The binder covered a mostly loop-built surface of an Imm8 family immunity protein from Gammaproteobacteria, extending onto a strand and neighboring helices. Exposed hydrophobic side chains lay there among charged ones.

Target sequence: RYITRKVRLKPEVKSYDCIDYDPIDTYKFDDPDDVDFWINFTIGPVDFDGGDNFQVRVATFSNIGRNESPRHCILIDKFSFSQVISKVSEFLSKCEGRDWEEVSIKLSEFMCWEFQDYKPYREE

Starting nanobody (VHH): QVQLQESGGGLVQAGGSLRLSCAASGSIYDDNYMGWYRQAPGKQREFVAISYEPGMYYAGSVKGRFTISRDNAKNTVYLQMNSLEPEDTAVYYCNVQTPSSGYWGQGTQVTVSA

Predicted structure:
Amino acid sequence: RYITRKVRLKPEVKSYDCIDYDPIDTYKFDDPDDVDFWINFTIGPVDFDGGDNFQVRVATFSNIGRNESPRHCILIDKFSFSQVISKVSEFLSKCEGRDWEEVSIKLSEFMCWEFQDYKPYREE
Amino acid sequence: QVQLQESGGGLVQAGGSLRLSCAASGSIYDDNYMGWYRQAPGKQREFVAISYEPGMYYAGSVKGRFTISRDNAKNTVYLQMNSLEPEDTAVYYCNVQTPSSGYWGQGTQVTVSA
């Protein structure tokens, strides 16, 4: 283990899926200006197989309620998978690290990490 | 934690103008949405305008009359409200959304008299 190395792990999207709209990348929404749902992204290091699951909420501006303080949410005017992927890629560019634990902690600021050790949040 | 302070509300005659300000303090990610929602008595909160670089987005009812702008050095968003109508009367709430959370101000009252 070489903690003084300057090799940085870069995260990348390995796959994605959405239970509600399958396949999410080509799904034709009847009302793309009124969405509020979750997408799963499998994200792992470049050049390594596999990754962890991270979930992100995608919601249009009208779907944010007064009593909500949503976390891990991408706000969008109209749903576009290409815009969501672009935003996720932007998050990933900020999440390089020395090891996967560091990368995963950074990713967890933007997305809900499947291994995040926390108290349950009552109003997700 | 982010704290929001709205200002600039008040009473104005129809056809008049007001400029709302909202200053955000605390640690925010650079990549954030800043904007305004409003709530009239007995109605649900409705979207007014939001700035998310490079875009500015408006509700149809205010387009052409309201202009949103930001001063990123001050973490401040502004709403210039022109040609005000009595139906614009509401409490206006500042909203800041970051990738990790959303924040709301306490609101500023705007009252437009006929």
């Amino acid at each position: 283990r070489y903690i003084t190395r300057k090799v940085r792990l870069k995260p990348e999207v390995k796959s994605y899926d959405c239970i509600d709209y399958d396949p999410i990348d080509t799904y034709k929404f009847d009302d793309p200006d009124d969405v509020d749902f979750w997408i799963n992204f499998t994200i792992g290091p470049v050049d390594f197989d596999g990754g962890d699951n991270f979930q992100v909420r995608v919601a249009t501006f009208s779907n944010i309620g007064r009593n909500e303080s949503p976390r891990h949410c991408i706000l969008i005017d109209k749903f576009s998978f290409s815009q969501v992927i672009s935003k996720v890629s932007e998050f990933l560019s900020k999440c390089e690290g020395r090891d996967w634990e560091e990368v995963s902690i950074k990713l967890s600021e933007f997305m809900c990490w499947e291994f995040q050790d926390y108290k349950p949040y009552r109003e997700e | 934690q982010v704290q929001l302070q709205e200002s600039g509300g008040g009473l104005v005659q129809a056809g008049g103008s007001l400029r709302l300000s909202c200053a955000a303090s605390g640690s925010i990610y650079d990549d954030n949405y800043m904007g305004w929602y409003r709530q009239a008595p007995g109605k649900q909160r409705e979207f007014v305008a939001i700035s998310y670089e490079p875009g500015m987005y408006y509700a149809g009812s205010v387009k052409g009359r309201f202009t949103i702008s930001r001063d990123n050095a001050k973490n401040t968003v502004y709403l210039q409200m022109n040609s005000l109508e009595p139906e614009d009367t509401a409490v206006y709430y500042c909203n800041v959304q970051t990738p990790s959370s959303g924040y709301w101000g306490q609101g500023t009252q705007v009252t437009v008299s006929a």

All structures here were modeled, and the binding outcomes were predicted from them, not measured. Numbering runs sequentially along each chain and follows no antibody scheme.

At the start, binder Y33, F47, I50 and Y57 surrounded target F61. CDR3 followed the target loop around P70, while CDR1 reached target K87, E109 and F110. Each variant was built on the best design so far, called the working design, and compared with it.

## Variant 1: P99→L + S100→F

In CDR3, P99 touched target F110 and shared a backbone hydrogen bond with H72, while the S100 backbone bonded to target R71. Predicted binding was essentially unchanged, so the starting design stayed. L99 still met target F110 and F100 reached target F91, but several backbone hydrogen bonds disappeared, perhaps canceling the gains.

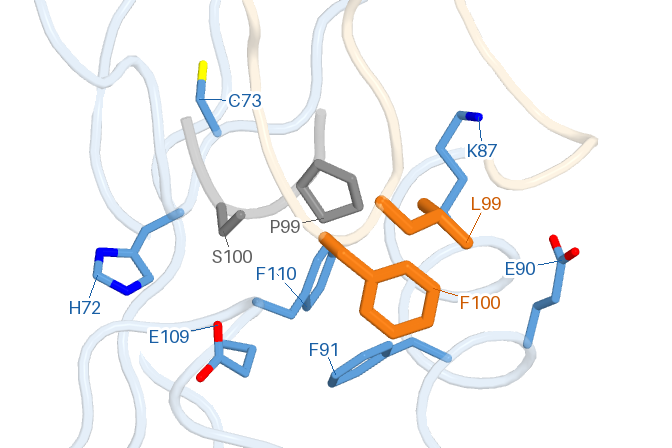
P99→L + S100→F near target H72, F91 and F110, with old side chains gray, new ones orange and target residues blue. Dashes in these pictures mark polar contacts in a single prediction; the description keeps to bonds found in a majority of the models.

## Variant 2: D31→W + Y57→I + S101→D

Binder D31 formed a salt bridge with target K87, Y57 lay against target F61 and D77, and S101 grazed target residues 69–71. Computed binding went down. No reliable pose emerged, leaving the cause uncertain.

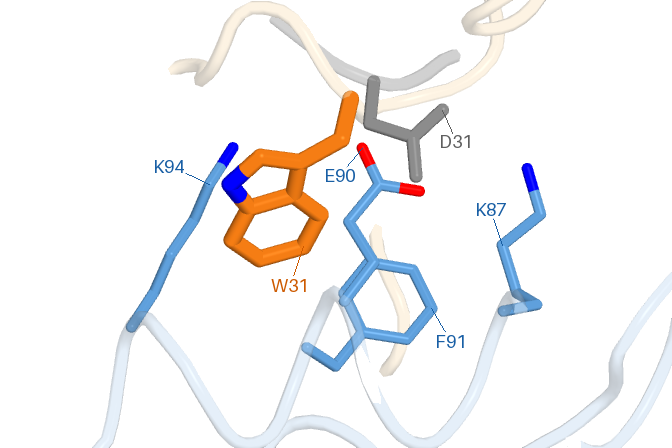
D31→W near target K87, E90 and F91.

## Variant 3: Q97→I + P99→L + G102→I

These CDR3 residues all hydrogen-bonded to the target loop spanning S69 to H72. Q97 also touched target P70 and L75, and P99 touched target F110. The calculation favored the variant, which became the working design.

I97 packed against target P70 and L75, I102 joined it on P70, and L99 only brushed the loop. Hydrophobic burial plausibly outweighed the lost polar contacts, including those to target K87, though no single substitution could be credited.

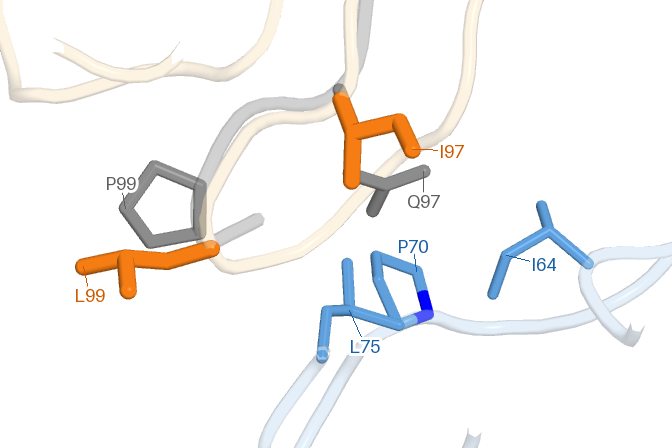
Q97→I + P99→L near target I64, P70 and L75, with the old binder overlaid on the new pose.

## Variant 4: Y57→E + I97→T + I102→L

Y57 in CDR2 contacted target F61 and D77, and both isoleucines covered target P70. Predicted affinity fell sharply. The complex could not be modeled confidently, but lost hydrophobic surface and a glutamate near target D77 were possible causes.

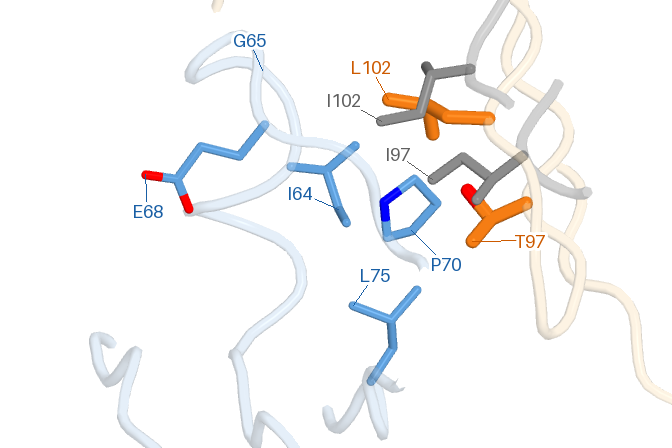
I97→T + I102→L near target I64, P70 and L75.

## Variant 5: S101→G

S101 in CDR3 only skimmed target P70. Predicted binding was reduced. Glycine made the same faint contact, so the contacts offered no explanation, although a more flexible loop might have cost more to order.

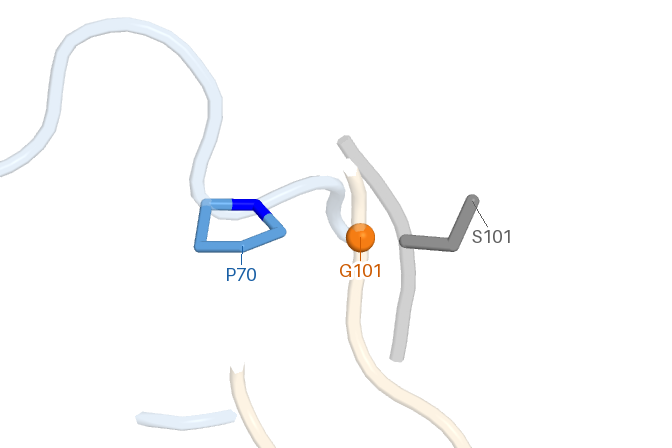
S101→G beside target P70.

## Variant 6: S100→F + S101→E

Binder S100 rested on target R71, with S101 at the edge of target P70. Computed binding went up, and both substitutions were carried forward. F100 lay against target R71 and E109, E101 remained peripheral, and framework R45 gained packing against target R66. The ring's broader reach probably helped.

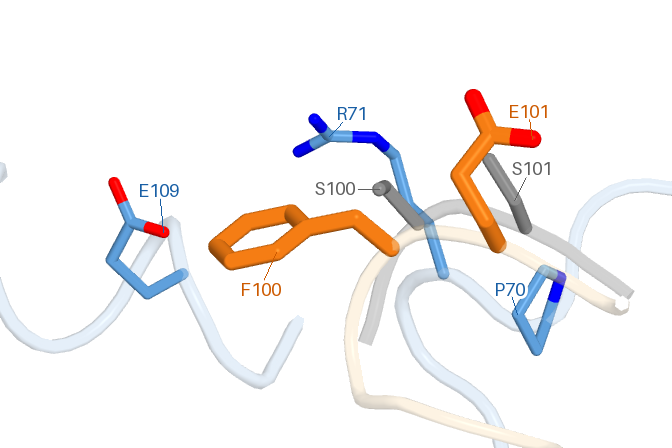
S100→F + S101→E near target P70, R71 and E109.

## Variant 7: P54→E

P54 in CDR2 had no persistent contact with the target. Predicted affinity rose, and E54 entered the working design. It had no steady partner either, so direct contacts did not explain the gain. Altered loop shape or longer-range electrostatics may have contributed.

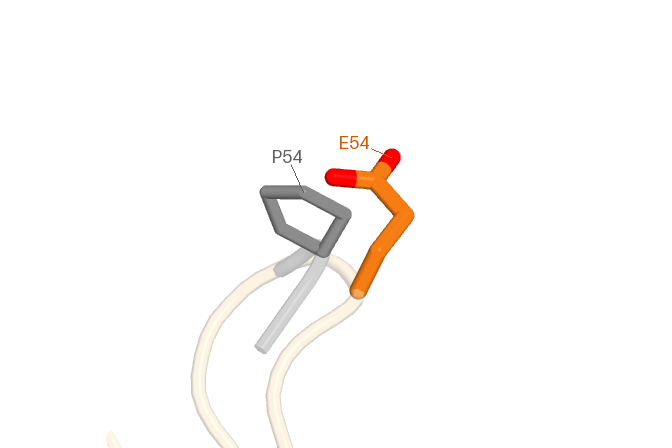
P54→E, with no target residue close enough to show.

## Variant 8: Y33→L + Y52→E

Y33 in CDR1 lay across target F61 and L75, while Y52 in CDR2 just reached target K87. This pair was disfavored by the calculation. L33 only grazed the two hydrophobic residues, E52 found no stable partner, and binder I97 lost its packing on target P70, suggesting a looser hydrophobic center.

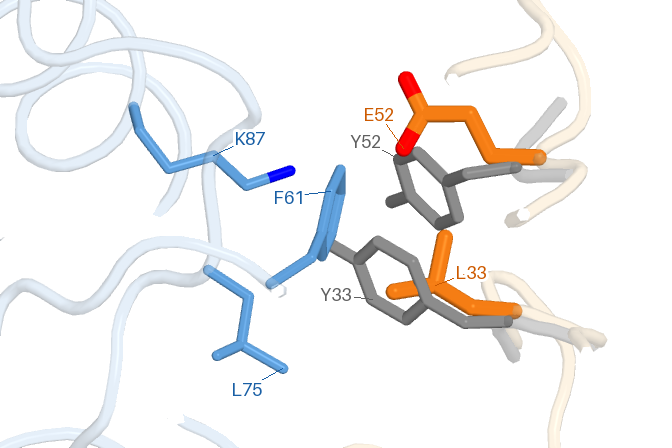
Y33→L + Y52→E near target F61, L75 and K87.

## Variant 9: G55→D + T98→S + F100→T

Binder G55 had no lasting contact, T98 brushed target P70, and F100 covered target R71 and E109. The variant was expected to be a weaker binder. Contacts at 55 and 98 changed little, but T100 only skimmed the target loop, and L99 lost the packing it had by then made with target F110. Thinner CDR3 packing was the likely cost.

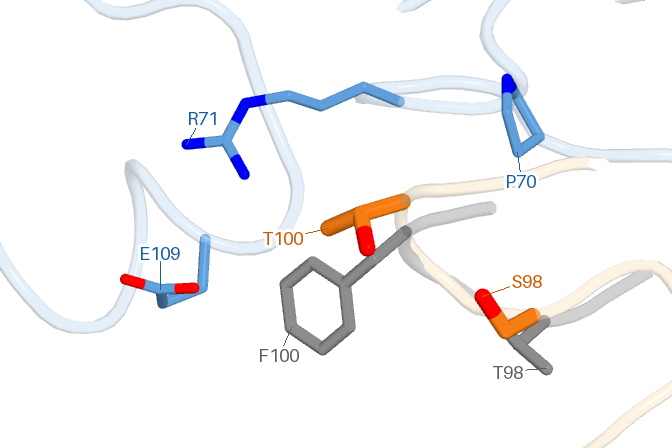
T98→S + F100→T near target P70, R71 and E109.

## Variant 10: Y33→T + L99→Y

Binder Y33 sat on target F61 and L75, and L99 on target F110. Computed binding dropped steeply. T33 lost steady contact, and Y99 traded its packing for a hydrogen bond to the backbone of target E109. Binder Y52 took up contacts with F61 and L75, apparently without compensating.

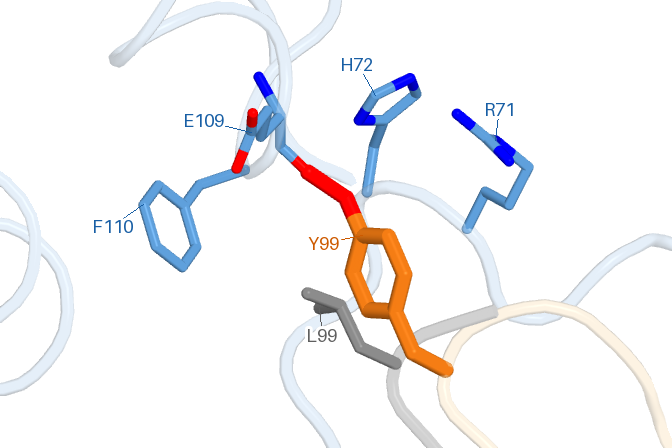
L99→Y near target E109 and F110.

## Variant 11: Y33→R + I97→Q

Binder Y33 and I97 shared target L75 and also touched F61 and P70, respectively. The calculation strongly disfavored the pair. There was no trustworthy pose, but charged and polar groups would plausibly suit this hydrophobic patch poorly.

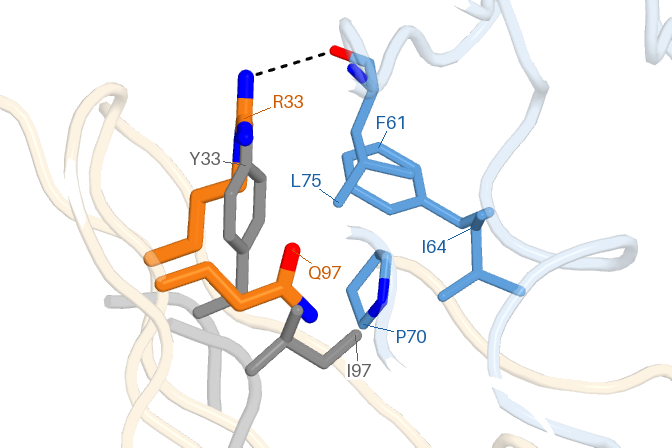
Y33→R + I97→Q near target F61, P70 and L75.

## Variant 12: Y33→R + I50→V

Y33 and CDR2 residue I50 both contacted target F61, with Y33 extending to L75. Predicted binding was greatly reduced. Both replacements still met F61, but R33 missed L75 and binder Y57 came off F61. Partial coverage of the patch seemed insufficient.

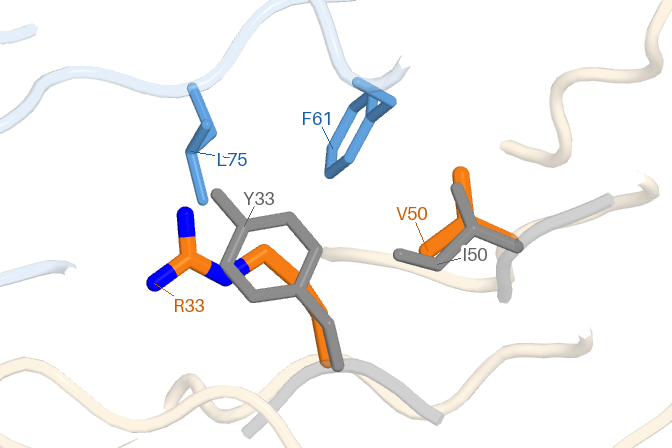
Y33→R + I50→V beside target F61 and L75.

## Variant 13: Y33→V

This substitution changed only the tyrosine spanning target F61 and L75. Predicted affinity fell a long way. Valine scarcely reached L75 and no longer packed on F61. This isolated the importance of position 33 and suggested that hydrophobicity without reach was not enough.

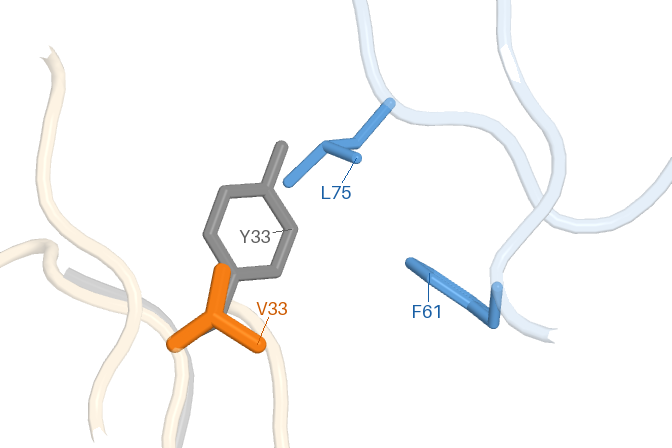
Y33→V beside target F61 and L75.

## Variant 14: Y33→L + I102→T

Binder Y33 bridged target F61 and L75, while I102 leaned on target P70. The result was expected to be a much weaker binder. L33 retained only F61, T102 instead hydrogen-bonded to the backbone of target E68, and framework R45 and W104 lost their packing on target R66. New contacts, including a salt bridge from binder E53 to target K87, apparently could not offset those losses.

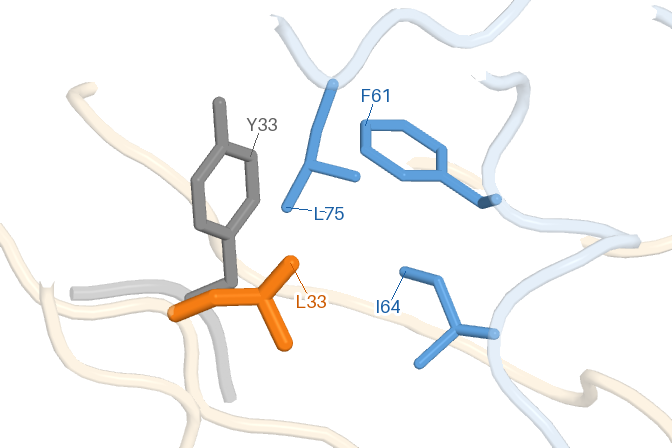
Y33→L near target F61, I64 and L75.

## Variant 15: Y33→G + Y58→D + I97→Y

Binder Y33 and I97 together covered target F61, P70 and L75, whereas Y58 had no regular partner. Computed binding went far down. Y97 preserved the isoleucine's contacts, but neither G33 nor D58 engaged the target. Losing the ring at 33 was the likeliest cause, even with binder Y52 again meeting F61 and L75.

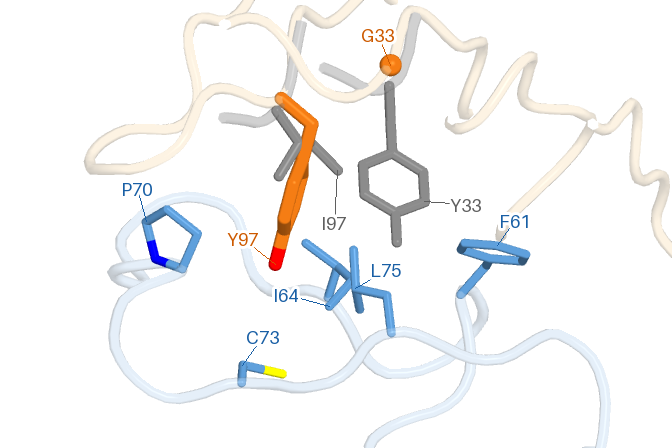
Y33→G + I97→Y near target F61, P70 and L75.

## Variant 16: F100→A

F100 in CDR3 packed against target R71 and E109. With alanine, predicted binding was reduced. Only glancing contacts with target residues 69–71 remained, supporting a contribution from the ring itself.

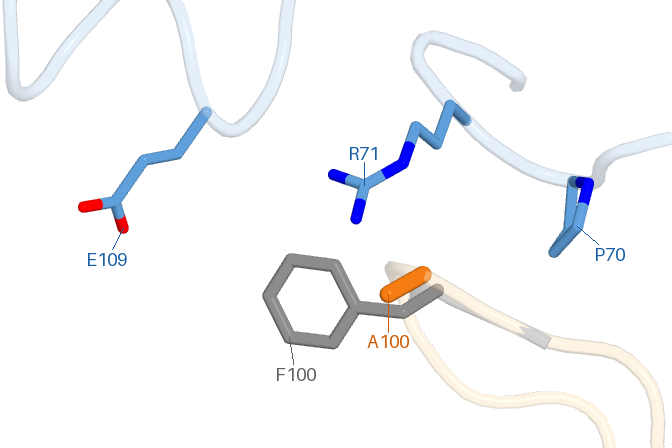
F100→A near target P70, R71 and E109.

## Variant 17: I28→V + L99→R

I28 in CDR1 made no sustained contact, and L99 touched target F110. Predicted affinity stayed about level, and the working design was retained. V28 remained uninvolved, while R99 formed a salt bridge with target E109, seemingly an even exchange for the hydrophobic contact.

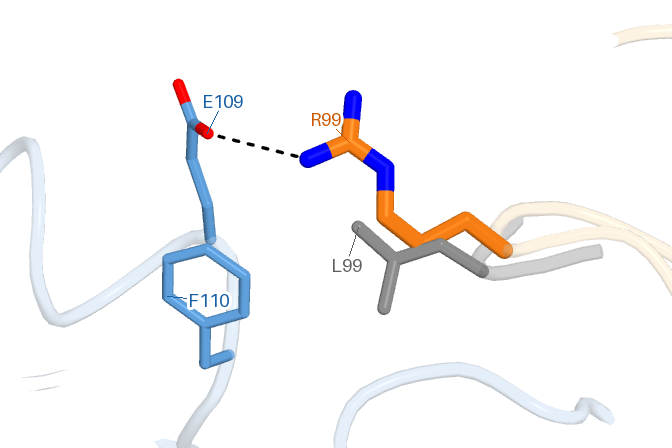
L99→R beside target E109 and F110.

## Variant 18: Y33→L + F100→L

The Y33 ring rested on target F61 and L75, and the F100 ring on target R71 and E109. The variant was heavily disfavored by the calculation. L33 kept only F61, while L100 kept R71 and added a backbone hydrogen bond to target S69. Binder L99 also lost its packing on target F110. Leucine probably could not span what either ring had covered.

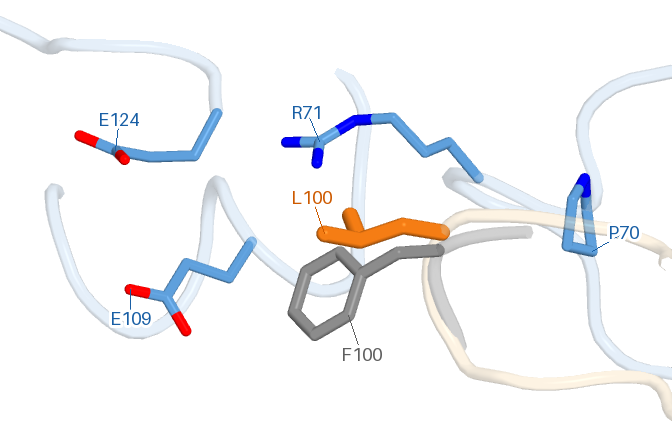
F100→L near target P70, R71 and E109.

## Variant 19: Y33→K + T98→Y + L99→F

Binder Y33 contacted target F61 and L75, T98 lightly touched target P70, and L99 met target F110. Predicted affinity fell markedly. No dependable pose was available, though a lysine facing the hydrophobic patch was a reasonable suspect.

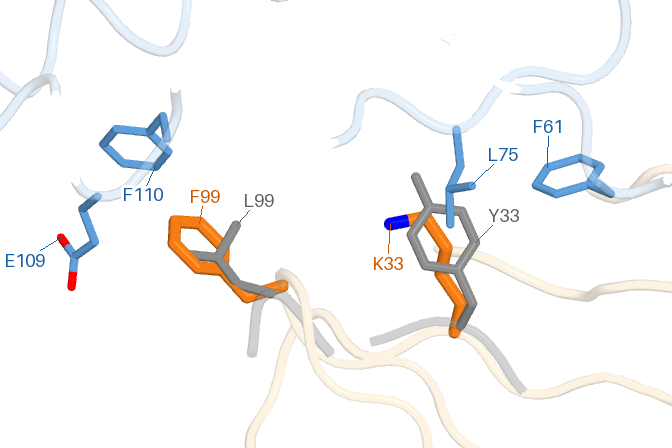
Y33→K + L99→F, overlaid on the earlier design's pose, near target F61, L75, E109 and F110.

## What the predictions favored

The best design came from variant 7 and carried P54→E + Q97→I + P99→L + S100→F + S101→E + G102→I. It was expected to be a much stronger binder than the start, with moderate confidence in its modeled interface.

Final sequence: QVQLQESGGGLVQAGGSLRLSCAASGSIYDDNYMGWYRQAPGKQREFVAISYEEGMYYAGSVKGRFTISRDNAKNTVYLQMNSLEPEDTAVYYCNVITLFEIYWGQGTQVTVSA

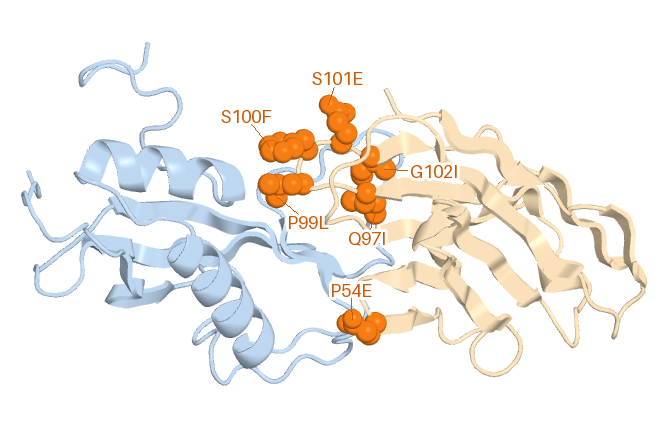
The final complex, with the target pale blue, the binder pale orange and side chains that differ from the start as orange spheres.

The predictions favored broad hydrophobic coverage of target F61, L75 and P70. On the binder, that meant tyrosine at 33, supported by F47, I50 and Y57, and isoleucines at 97 and 102, although of these only position 33 was varied alone. Phenylalanine at 100 extended the interface over target R71 and E109, while the unvaried framework residues Y37, R45 and W104 covered target I64 and R66.

Position 99 appeared to accept either leucine against target F110 or arginine paired with target E109, and glutamate was favored over proline at 54 without a clear structural reason. The calculations argued against glycine at 101, smaller side chains at 100, combinations that made 97 or 102 polar and, most consistently, small, aliphatic or positively charged replacements for Y33.